A binder at this site on Enhancer of rudimentary homolog, from a flowering plant (Magnoliopsida), had to cover hydrophobic side chains on a β-sheet while accommodating the charged and polar groups around them. Burying the former is generally favorable, whereas burying the latter without a partner carries a cost. All structures and outcomes described here were computed by a predictive model, and none was measured.

Target sequence: MANNKHTIILMQPTPNRMTRTFMDYGSIGQAMEALCAMYEKKLRDVNPTVQNLTYDISDLFNFIDGLADLSALVYDYTIQAYLPCDRQWIKTKLHRHIRCLARDHGRLY

Starting nanobody, numbered sequentially rather than by an antibody scheme: QVQLVETGGGLVQAGGSLRLSCAASGNVDEIDFMGWFRQAPGKQRELVAAIGLVGFTLYADSVKGRFTISRDNTKGSVYLQMNSLKPEDTAVYYCAALVDWSGKKLKLYWGRGTQVTVSS

In the starting model, the binder's F33, F37, L47, A50 and L58 surrounded target F22. In CDR3, L98, W101 and L106 lay against target L10, while L108 and the nearby framework residue W110 met target Y82. Binder D32 formed salt bridges with target R17 and R20. This design was the first lead, and each mutant was built on and compared with the lead current at the time.

The V54P mutant was predicted to bind the target more tightly than the starting design, and it became the current lead. The valine in CDR2 had rested on target M18, which the proline only grazed, while framework R45 gained packing against target H6. Local contact hardly explained the gain, though proline restricts the backbone and may have favored a useful loop shape.

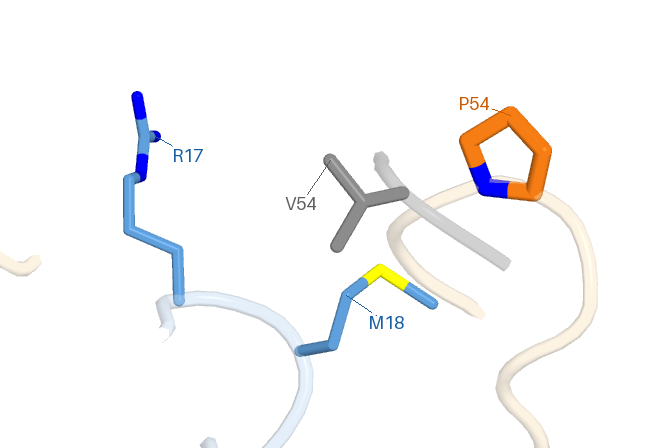
V54P beside target R17 and M18, with the old side chain in gray, the new one in orange and target residues in blue. These views use one predicted model apiece and draw its polar contacts as dashes; the text goes by what most predictions agree on, which may be fewer bonds.

For F33H/A50V/F56Y, the predicted interface was far worse than that of the current lead, and the substitutions were dropped. F33 in CDR1 had contacted target R20 and F22, while A50 and F56 in CDR2 had together covered target R20, T21 and F22. The mutant could not be placed reliably. Added polarity or crowding around F22 may have been responsible, but the three effects could not be separated.

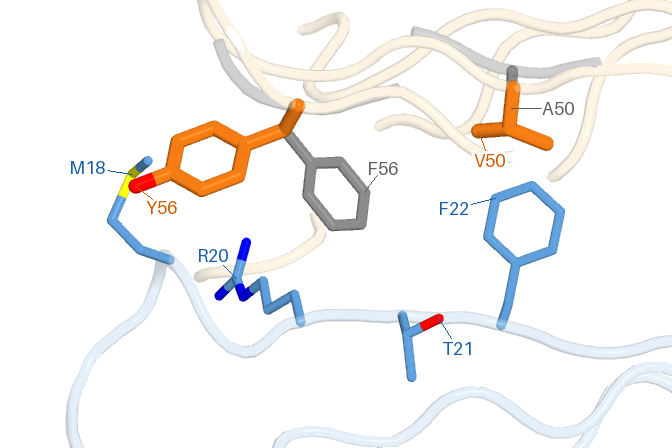
F56Y and A50V, laid onto the earlier design's pose, with target M18, R20, T21 and F22.

Engagement with the target likely faded sharply with F33Y/L98G/S102G, so the lead was kept. In CDR3, L98 had lain against target L10 and S102 had only brushed target R20. No dependable pose emerged for the mutant. The glycines removed side chains and could have loosened the loop, while tyrosine added a hydroxyl to a ring that had sat against target R20 and F22.

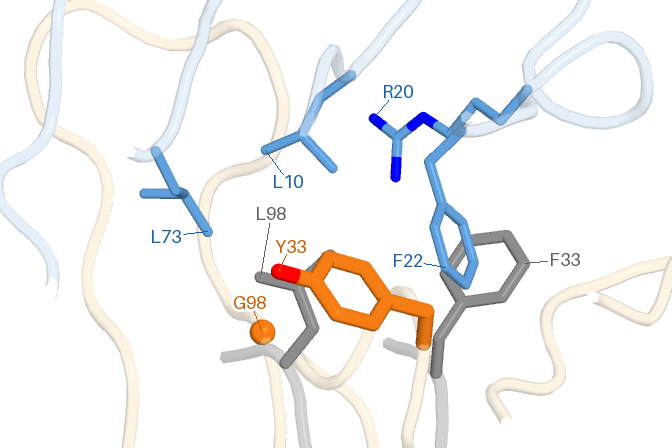
F33Y and L98G with target L10, R20, F22 and L73.

The D29F mutant was expected to bind about as well as the current lead and was not retained. Neither aspartate nor phenylalanine at this CDR1 position held a lasting contact with the target, although binder L98 lost its packing on target L10. The new ring apparently had no target surface to bury.

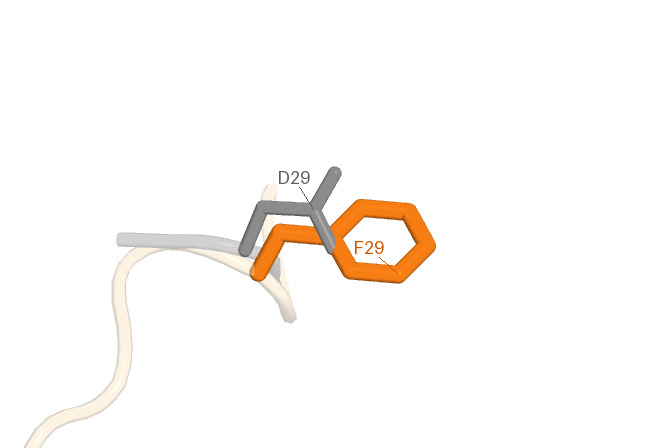
D29F, with no target residue near enough to be drawn.

The interface of L106Q/L108G was likely much poorer than that of the current lead, which stayed in place. These CDR3 leucines had shared target L73, with L106 also reaching L10 and L108 reaching Y82. Without them, the binder's position was uncertain. Loss of hydrophobic cover was a plausible cause, though this mutant alone could not show which leucine mattered more.

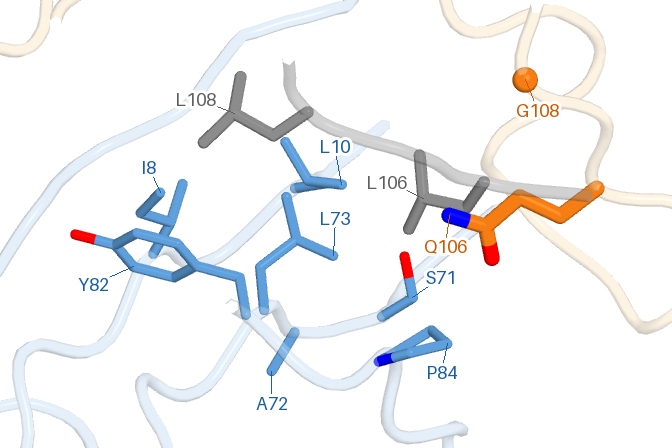
L106Q and L108G with target residues including L10, L73, Y82 and P84.

With L53E, engagement likely intensified, and the mutant became the current lead. The CDR2 leucine had leaned on target R17 and M18, whereas glutamate formed a salt bridge with R17. Elsewhere, binder S102 gained a hydrogen bond to target D69, and F37 lost contact with target D24. The benefit may have come from the charge pair, or more generally from placing a polar side chain at this charged edge.

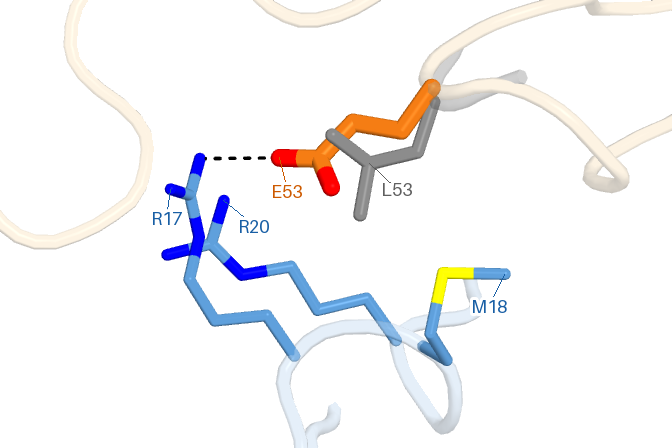
L53E beside target R17, M18 and R20.

The P54H/F56W/S102T mutant was predicted to bind less tightly than the current lead and was set aside. Histidine made fuller contact with target M18 than proline had, and tryptophan lay on target F22 where phenylalanine had met T21. Threonine kept the serine's hydrogen bond to target R20 but lost the one to D69. Binder W101 and K104 picked up D69, yet W101 left target T21 and F22, and F33 left R20. The new contacts may not have repaid that lost packing.

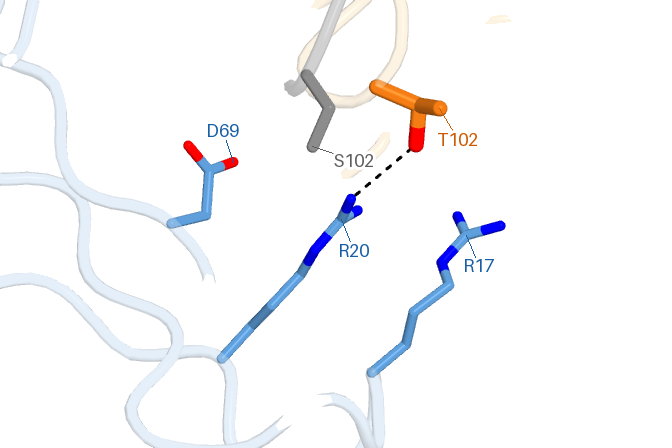
S102T with target R17, R20 and D69.

For E30S/F56N/L106Q, the computed interface was better than that of the current lead, and all three substitutions were carried forward. Position 30 in CDR1 had no stable target contact before or after. N56 traded the phenylalanine's packing on target T21 for hydrogen bonds to the backbone of M18 and R20. Q106 gave up target L10, kept L73, reached P84 and hydrogen-bonded to S71. Both amides thus found polar partners, although binder S102 lost its hydrogen bonds and no substitution could be credited alone. Tolerance of L106Q here pointed to L108G as the likelier cause of the earlier loss.

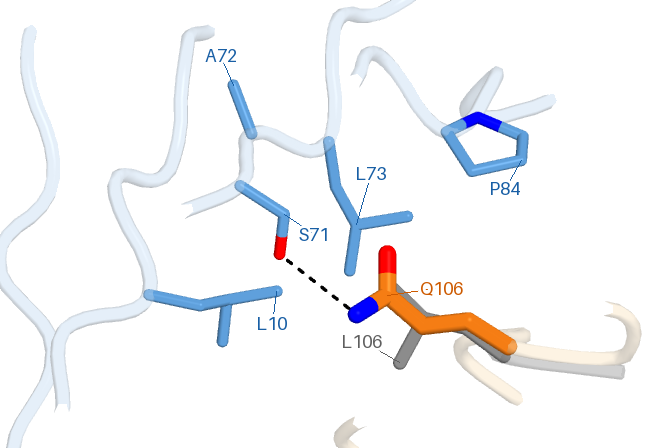
L106Q with target L10, S71, A72, L73 and P84.

Engagement likely fell steeply with F33L/G55L, and the lead was unchanged. L33 still touched target F22 but no longer reached R20. In CDR2, G55 had skimmed target M18, while leucine there found no consistent partner, and the salt bridge from binder E53 to target R17 disappeared. Either losing the flat aromatic ring or replacing a flexible glycine could have disturbed the fit.

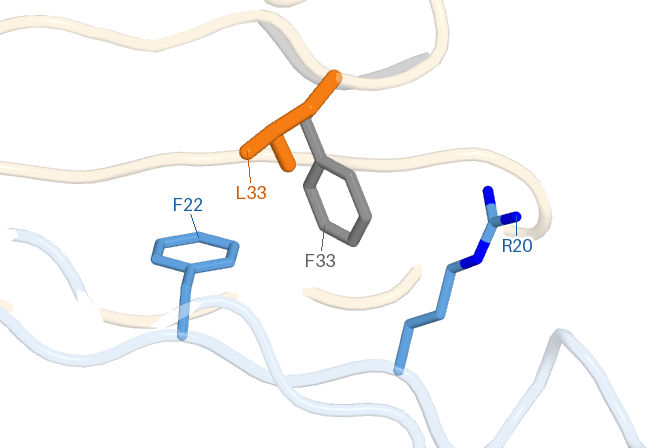
F33L beside target R20 and F22.

The K104S mutant was expected to bind about as tightly as the current lead and was not adopted. This CDR3 lysine had paired with target D69 in the starting model, but it had no persistent contact in the lead, and neither did serine. Binder Q106 lost its packing on target P84. The positive charge appeared dispensable.

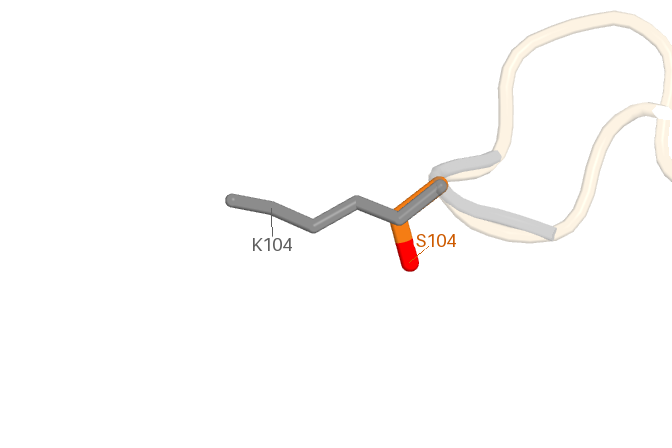
K104S, with no target residue close enough to be shown.

The interface of G52L/V99T was likely on a par with that of the current lead, so neither substitution was kept from this mutant. Leucine in CDR2 reached target R20, T21 and F22, where glycine had made no regular contact, and position 99 in CDR3 remained unengaged. Meanwhile, binder F33, L58 and W101 lost contact with target R20, T21 and M11, respectively. The gains and losses may have cancelled.

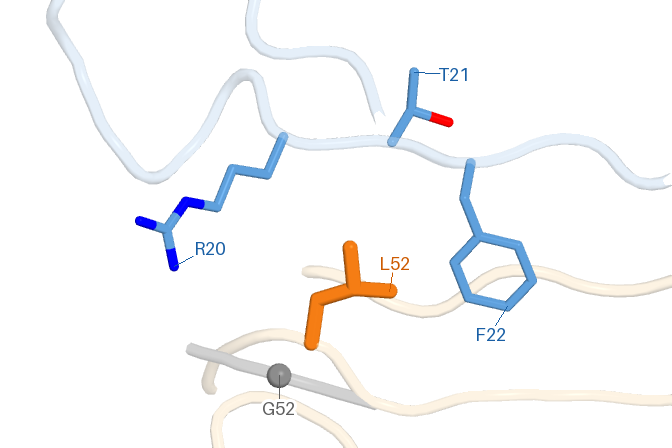
G52L with target R20, T21 and F22.

With F33D/N56M, predicted engagement weakened greatly, and the mutant was discarded. Aspartate put a small charged group in place of the ring that had covered target R20 and F22. Methionine lacked the amide with which N56 could bond to the target backbone at M18 and R20. Either change could have been costly, but the modelled complex was too uncertain to reveal new contacts.

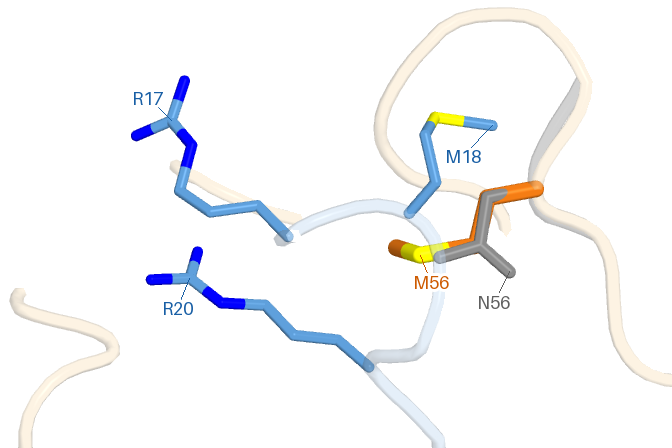
N56M, laid onto the earlier design's pose, with target R17, M18 and R20.

The G52L/E53R mutant was predicted to bind more tightly than the current lead and replaced it. L52 settled against target R20, while R53 exchanged the salt bridge with target R17 for a nearby like charge, which would normally repel. Binder F37, R45 and P54 gained packing on target F22, H6 and M18, respectively, while F33 lost R20 and N56 lost its bond to M18. These contacts did not clearly explain the improvement, especially as G52L had brought no gain alongside V99T. The salt bridge was evidently not required.

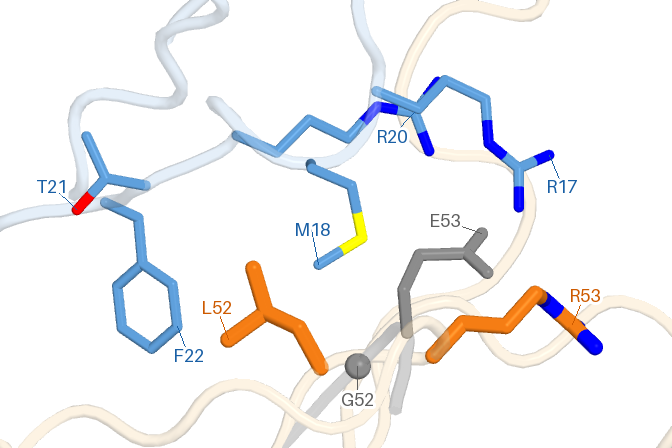
E53R and G52L with target R17, M18, R20, T21 and F22.

For P54L/L98S/Q106V, the modelled interface was far worse than that of the current lead, which was retained. L54 added target R17 to the M18 contact that proline had made. S98 lost the leucine's hold on target L10, and V106 touched L10 but gave up the glutamine's contacts with S71 and L73. As with L98G, a large loss accompanied a smaller residue at 98, though again other substitutions came with it.

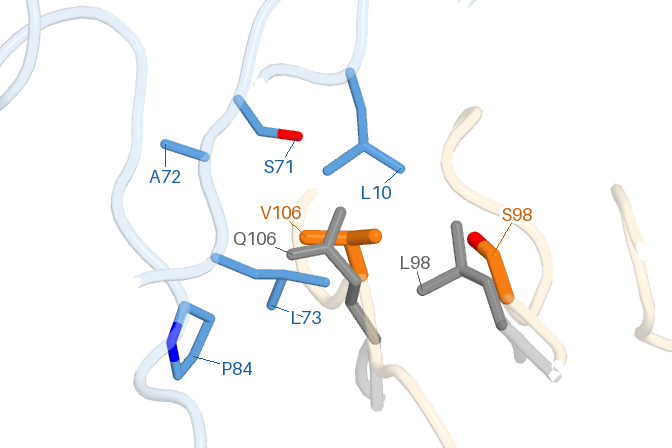
Q106V and L98S with target L10, S71, A72, L73 and P84.

Engagement likely dropped sharply with F33Y alone, and phenylalanine was kept. Its packing on target F22 gave way to a hydrogen bond from tyrosine to target R20. Binder D32 and L52 lost their contacts with R20, and F37 lost F22, although L52 gained F22 and R53 gained target M18. A single added hydroxyl seemed to have rearranged the surrounding cluster at a cost well above the value of its hydrogen bond.

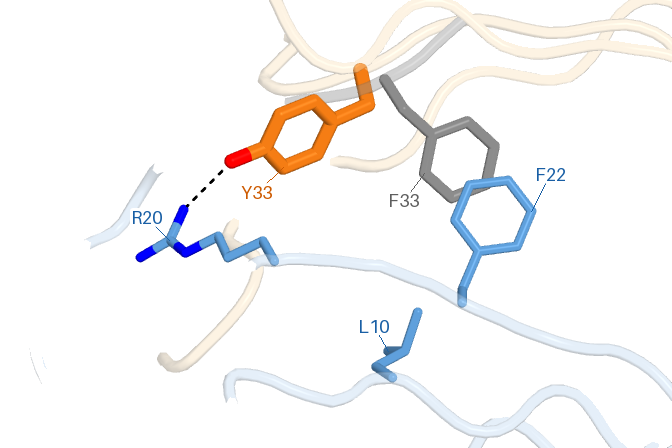
F33Y with target L10, R20 and F22.

The Q106M mutant was expected to bind about as well as the current lead and was not taken forward. Methionine lost the hydrogen bond to target S71 but kept L73 and added L10 and P84, while binder L98 lost its own contact with L10. Broader nonpolar packing apparently made up for the polar bond without exceeding it.

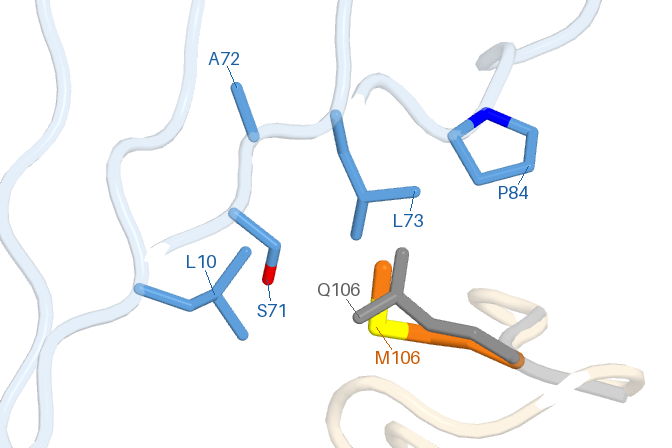
Q106M with target L10, S71, A72, L73 and P84.

The best design overall was the lead established by G52L/E53R, which differed from the start by E30S/G52L/L53R/V54P/F56N/L106Q. Its interface was modelled with confidence and was predicted to be far better than the starting one.

Final sequence: QVQLVETGGGLVQAGGSLRLSCAASGNVDSIDFMGWFRQAPGKQRELVAAILRPGNTLYADSVKGRFTISRDNTKGSVYLQMNSLKPEDTAVYYCAALVDWSGKKQKLYWGRGTQVTVSS

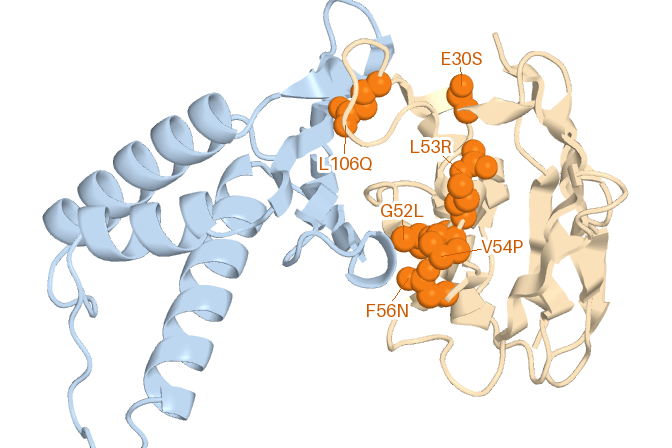
The whole final complex, with the target in pale blue, the binder in pale orange and side chains that differ from the start as orange spheres.

The predictions favored a binder that kept the target's sheet under hydrophobic cover. Binder F33, F37, L47, A50, L58 and W101 enclosed target F22, L98 and W101 covered target L10, and L108 and W110 met target Y82. The clearest preference was for phenylalanine at 33, since every mutant that replaced it fared far worse, including F33Y on its own. The case for leucine at 98 and 108 rested on combined substitutions, and most of the other core positions were never varied.

Around that core, the predictions favored proline at 54 and a long charged residue at 53, either glutamate or, together with leucine at 52, arginine. They also favored the combination that placed asparagine at 56 against the target backbone and glutamine at 106 beside target S71, with methionine about equally suitable at 106. Substitutions at the unengaged positions 29 and 104 offered no predicted gain. The changes to avoid were replacing F33, shrinking L98 or L108, and adding a polar contact at the expense of the packing around target F22.